The target is an Hpt domain-containing protein from Pseudomonas aeruginosa.

Target sequence: LNQKRLQRMGAEKIHEWLILFKQHALPLLDEIDIARASQDNEKIKRAAHQLKSSCSSLGMRSASQQCAQLEQQPLSAPLPHEEITRSVAALEAWLIRKT

Starting minibinder: SRRLSARFVRRARRRFRRIASSARSRRSRRRAARIAKDLITDLTELVREVHRAARRAARRGNRRRARRLSRIASAASDLISALFQFVLRIESSD

Modelled complex:
Amino acid sequence: LNQKRLQRMGAEKIHEWLILFKQHALPLLDEIDIARASQDNEKIKRAAHQLKSSCSSLGMRSASQQCAQLEQQPLSAPLPHEEITRSVAALEAWLIRKT
Amino acid sequence: SRRLSARFVRRARRRFRRIASSARSRRSRRRAARIAKDLITDLTELVREVHRAARRAARRGNRRRARRLSRIASAASDLISALFQFVLRIESSD
């Protein structure tokens, strides 16, 4: 089994998964902004829980941990927007180096 | 698109269950993943529309409608998460 072929196949899949992740994540981040401003505890927890799961699925551990903290302390924990953006950029950069 | 309804989410969930139960061969797994990706896109658009409608209902003081719409968005988000994990599982198993 050719490792370079496997890596190339995995890179294309991971890129497509990142596109799907962004489609899923951007609306949830908007929900968090709105819910934080209105102090809607339950809505923040739910959106953070979904983002935690999606970040974990892509191996974005720091972003997932921030989402877990937001789930536990929805009105006071740091918002995950920058960490998610940074994690996506890091994965995209990694994918470019592999190809 | 259908009016912002739980029926759309229930239909999407039924379709997901059907493709998940029939994804046995490599060919059927590829088809199931494609359908799941399309469902993610449709449900993501629904969540955005439901969210906007819920904000309008809340501004008008219609708390019953706002709560109903919030529940629809939550159900759709749960399904999107399950669909996303399904796609990752299927496509990583090669």

All structures and binding effects below were predicted computationally, not measured.

Step 1, S77D/D78F, ranked lower than the starting design. The binder's Asp78 had formed a salt bridge with target Arg46 and a hydrogen bond with Gln50, and Phe78 kept neither. Asp77 reached target Leu28 but sat near the like charge of Glu31. Either change could have been costly.

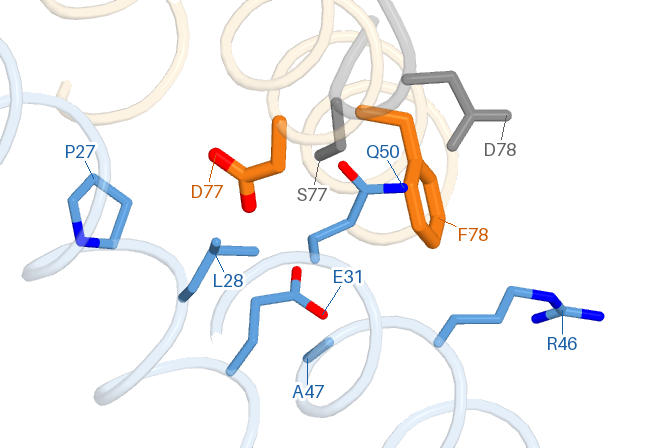
S77D/D78F near target Glu31, Arg46 and Gln50, with old side chains gray, new ones orange and target residues blue. Throughout, dashed lines are the polar contacts of just the one model drawn; the text follows the consensus of the predictions, so the two can differ.

Step 2, F84Y/L88R, was predicted to bind far worse. On the binder's third helix, Phe84 had rested against target Leu20, Phe21 and Ser54, and Leu88 against Trp17. Tyr84 retained those neighbors but brought a hydroxyl to a largely nonpolar patch, while Arg88 approached the positive target Arg5. Both plausibly suited the surface poorly.

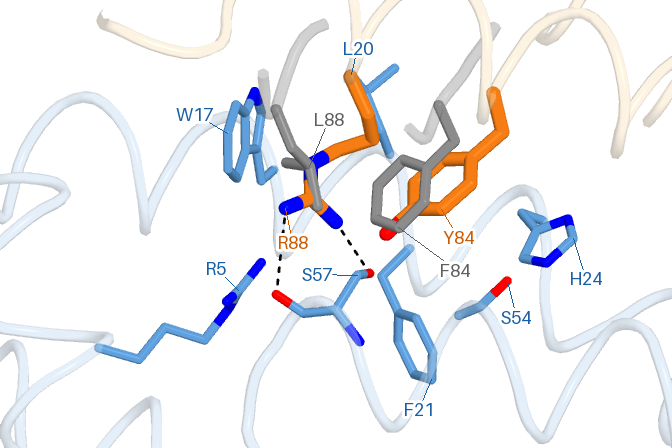
F84Y/L88R with target Arg5, Trp17, Leu20 and Phe21.

With S74Y/E91Y in step 3, the modelled interface deteriorated sharply. Binder Glu91 had made a salt bridge with target Lys13 and a hydrogen bond with Trp17. Tyr91 gave up both and hydrogen-bonded to Glu16 instead. Tyr74 gained contact with target Lys43 and Arg46, apparently without compensating.

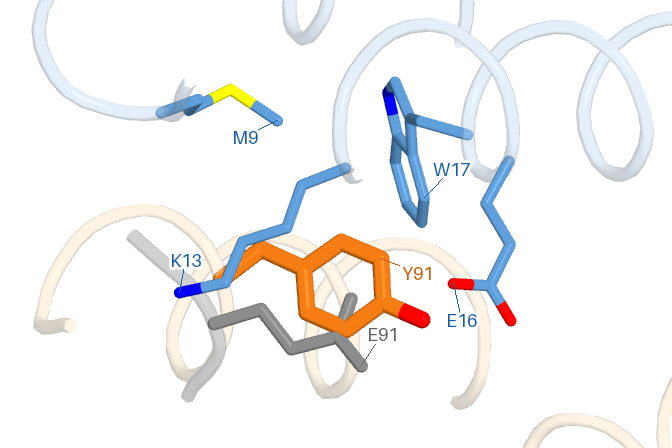
E91Y with target Met9, Lys13, Glu16 and Trp17.

Step 4, T44A/L88V, ranked higher and became the parent. Ala44, on the second helix, settled against target Gln23, which threonine had only grazed. Val88 kept the contact with target Trp17 and added Ser57, and binder Phe84 now reached Trp17 too. The smaller side chains may have allowed a closer fit, though their contributions could not be separated.

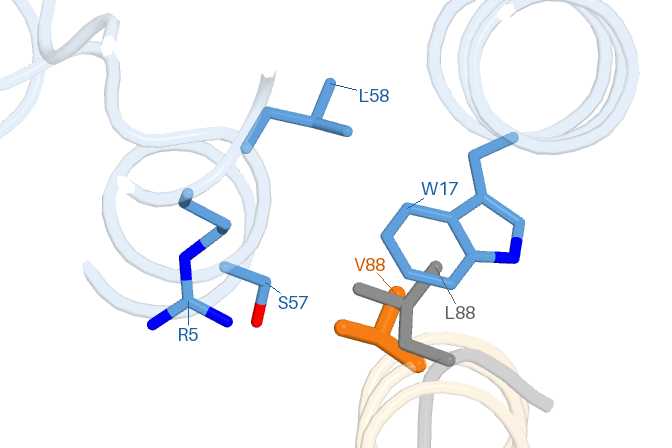
L88V with target Trp17, Ser57 and Leu58.

Step 5, S81N/S92Q, was expected to hurt. Ser81 had lain against target Gln50, and Asn81 added hydrogen bonds to His24 and Ser54. Gln92 met target Trp17 more fully than serine had. Binder Lys37 and Asp78 lost some packing, but the contacts offered no clear explanation.

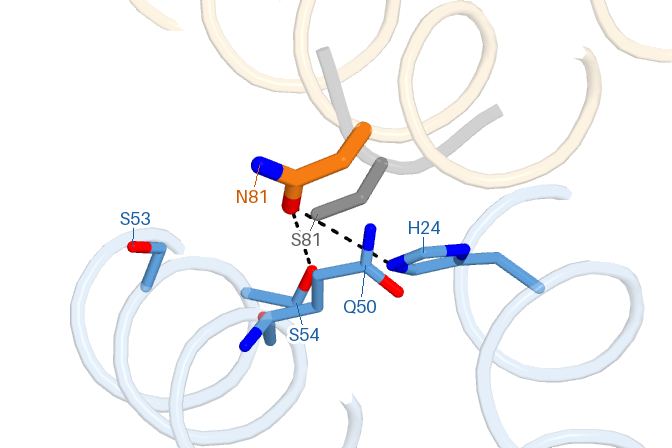
S81N with target His24, Gln50 and Ser54.

Step 6 introduced F84V/V88Q and gave a much weaker predicted binder. Phe84 had spanned target Trp17, Leu20, Phe21, Ser54 and Leu58, whereas Val84 reached only His24. Gln88 stayed beside target Trp17 and hydrogen-bonded to Ser57. Valine was probably too short to fill the hydrophobic site.

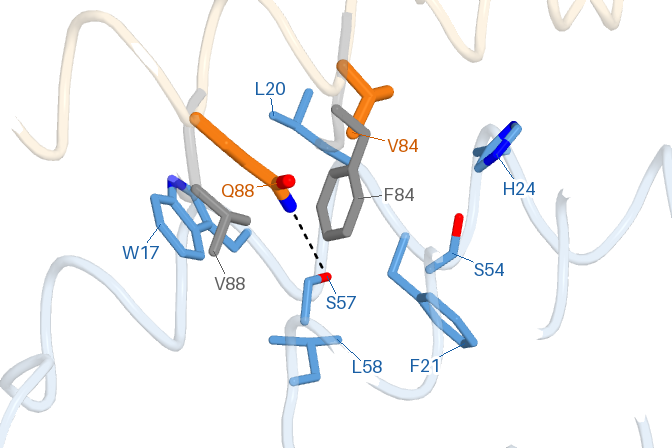
F84V/V88Q with target Trp17, Leu20, Phe21, His24 and Ser57.

In step 7, H51Q/S74D, the modelled interface improved, and both mutations were carried forward. His51 had leaned on target Pro27 and Glu31; Gln51 hydrogen-bonded to Glu31. Ser74 had made little contact, but Asp74 formed a salt bridge with target Arg46 and a backbone hydrogen bond with Gln50. These polar pairings seemed to outweigh having Asp74 near the negative Glu31.

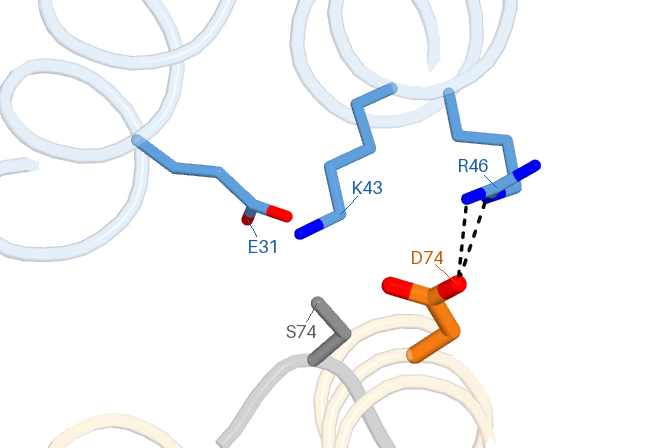
S74D with target Glu31, Lys43 and Arg46.

Step 8, A44V/F84Y, ranked far lower than the new parent. Val44 touched target Gln23 just as alanine had, while Tyr84 lost phenylalanine's contacts with Trp17 and Leu58. Together with step 2, this suggested that the site accommodated the added hydroxyl badly, although tyrosine was not tested alone.

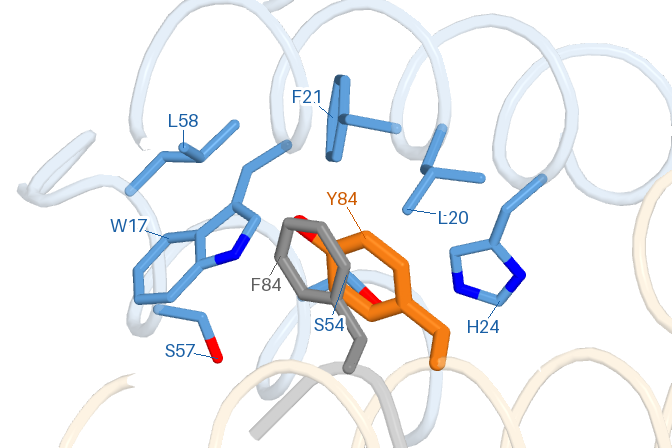
F84Y with target Trp17, Leu20, Phe21 and Leu58.

Step 9, I40V/Q85H, was predicted to bind worse. Val40 still met target Leu20, with one carbon fewer to bury. Gln85 had hydrogen-bonded to target Ser53, and His85 switched to Ser57. Binder Ser81 also lost its hydrogen bond to the Gln50 backbone. Thinner packing or the histidine's fit might have been responsible.

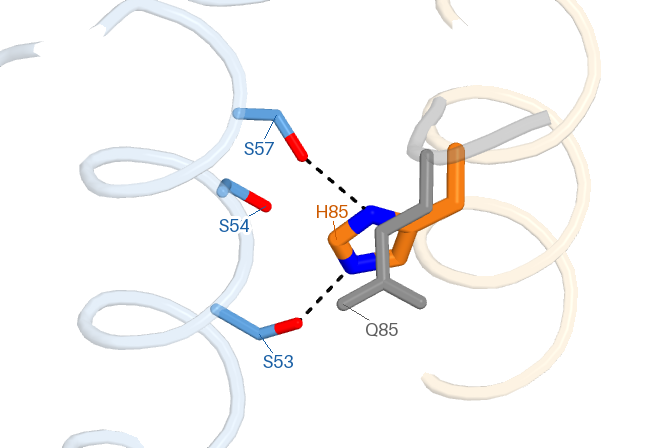
Q85H with target Ser53, Ser54 and Ser57.

F84M/Q85K, in step 10, left the ranking about level, and the parent was retained. Met84 had fewer neighbors than phenylalanine but still covered target Leu20 and Phe21. Lys85 dropped the hydrogen bond to target Ser53 and only brushed Ser57. A long, nonpolar methionine seemed an adequate substitute for the ring, at least alongside Lys85.

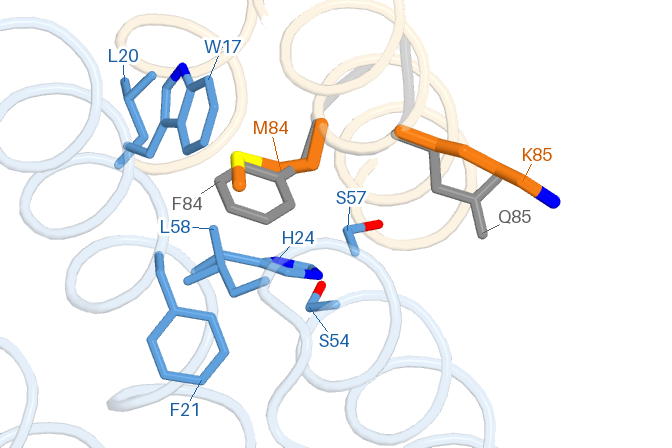
F84M/Q85K with target Leu20, Phe21 and Ser57.

Step 11, D78E/S81A, made little predicted difference and was not kept. Asp78 had hydrogen-bonded to target Gln50, and Ser81 to that residue's backbone. Glu78 hardly reached Gln50, while Ala81 simply rested against it. Neither hydrogen bond appeared essential.

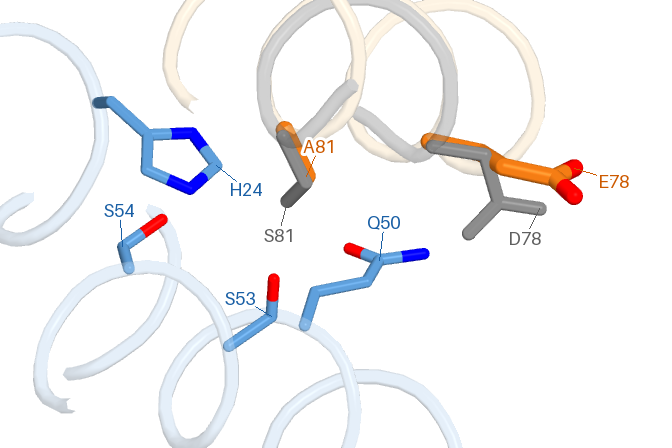
D78E/S81A with target His24, Gln50 and Ser54.

Step 12, Q51L/F84H, was expected to hurt considerably. Leu51 remained against target Glu31 but could not supply glutamine's hydrogen bond. His84 kept only target Ser54 and lost all of phenylalanine's hydrophobic partners. A smaller, polar ring was probably a poor replacement, though Leu51 may have shared the cost.

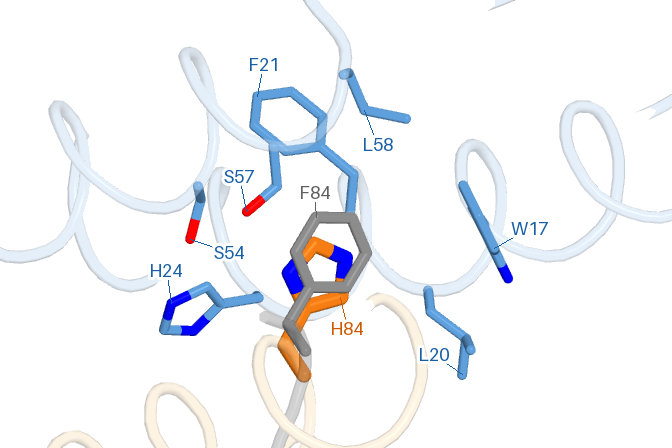
F84H with target Trp17, Leu20, Phe21 and Ser54.

Step 13, K37L/E91D, ranked far lower, and the binder could not be placed reliably. In the parent, Lys37 had formed a salt bridge with target Glu16 and lain against Leu20, while Glu91 engaged Lys13 and Trp17. Leucine removed the charge, and aspartate may have been too short to reach glutamate's partners.

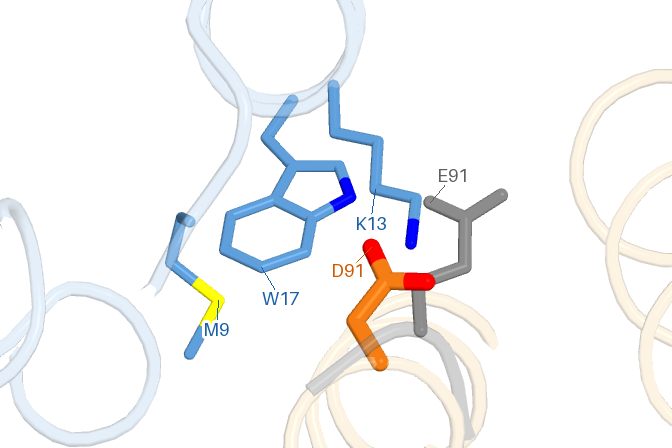
E91D, overlaid on the parent's pose, with target Met9, Lys13 and Trp17.

With S81A/S92F in step 14, the design was expected to be a much weaker binder. Ala81 lost the hydrogen bond to the target's Gln50 backbone. Ser92 had only skimmed target Arg5, Met9 and Trp17, whereas Phe92 sat against Trp17. Since Ala81 had been tolerated in step 11, suspicion fell on the bulky ring, although its contacts did not reveal the problem.

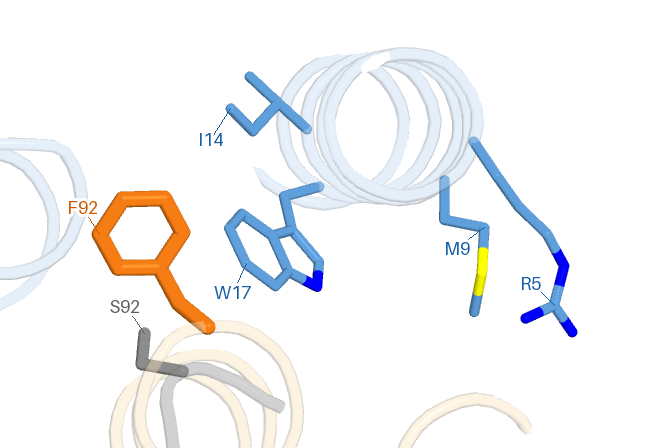
S92F with target Arg5, Met9 and Trp17.

Step 15, F84D/E91V, was predicted to bind far worse, and its binding arrangement was uncertain. Asp84 put a charge where phenylalanine had met target Trp17, Leu20, Phe21 and Leu58, and burying a carboxylate there would likely be expensive. Val91 lacked the group with which glutamate had hydrogen-bonded to Trp17.

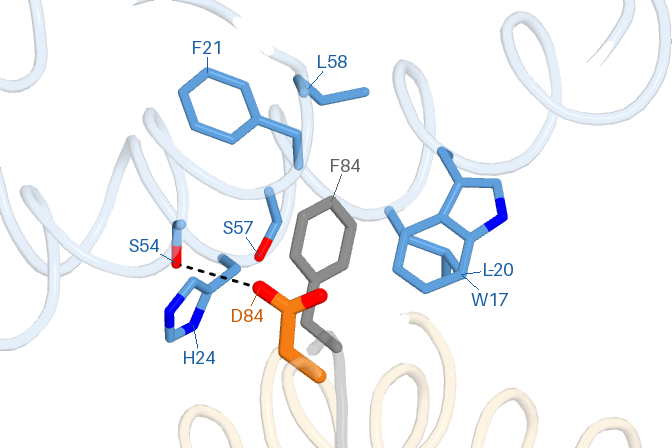
F84D with target Trp17, Leu20, Phe21 and Leu58.

Step 16, K37E/R48M, ranked far lower and yielded no dependable complex. Arg48 had been only loosely in touch with target Gln23 and Pro27, but Lys37 had paired with Glu16. Reversing that charge presumably turned attraction into repulsion, making Glu37 the likelier cause.

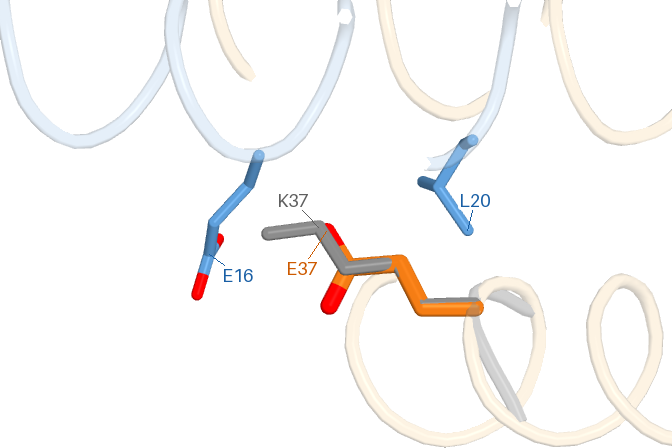
K37E, overlaid on the parent's pose, with target Glu16 and Leu20.

Step 17, I80A/Q85K, was expected to help and replaced the parent. Ala80 kept isoleucine's contact with target His24, and binder Ala44 and Phe84 now reached His24 as well. Binder Thr41 also gained contact with Gln23. Lys85 gave up the hydrogen bond to target Ser53 and made only glancing contacts. Trimming position 80 may have let both helices close around His24, though neither mutation was isolated.

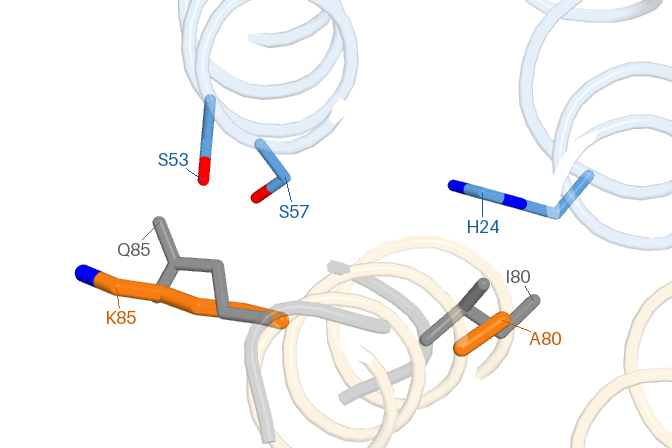
I80A/Q85K with target His24, Ser53 and Ser57.

That design, carrying T44A/H51Q/S74D/I80A/Q85K/L88V, was the best overall. It ranked far higher than the start, and its interface was predicted with confidence.

Final minibinder: SRRLSARFVRRARRRFRRIASSARSRRSRRRAARIAKDLITDLAELVREVQRAARRAARRGNRRRARRLSRIADAASDLASALFKFVVRIESSD

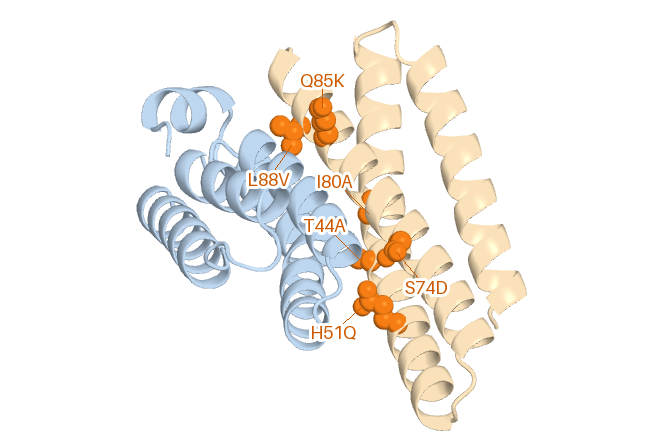
The final complex, with the target pale blue, the binder pale orange and the mutated side chains as orange spheres.

The predictions favored a large nonpolar side chain at binder position 84, facing the target patch of Trp17, Leu20, Phe21 and Leu58. Phenylalanine served there and methionine appeared tolerable, while every variant with tyrosine, histidine, valine or aspartate ranked far lower. Around it, the preferred design had compact side chains: Val88 against target Trp17, Ala44 against Gln23 and His24, and Ala80 against His24. Binder Ile40 remained against Leu20.

Further out, the predictions favored complementary charges and hydrogen bonds: binder Lys37 with target Glu16, Glu91 with Lys13 and Trp17, Gln51 with Glu31, and Asp74 with Lys43 and Arg46. The side-chain hydrogen bonds from binder positions 78, 81 and 85 seemed dispensable. Because mutations came in pairs, these assignments remained inferences, but the changes to avoid appeared to be polarity at position 84, loss of Lys37 or Glu91, arginine at 88 and extra bulk at 92.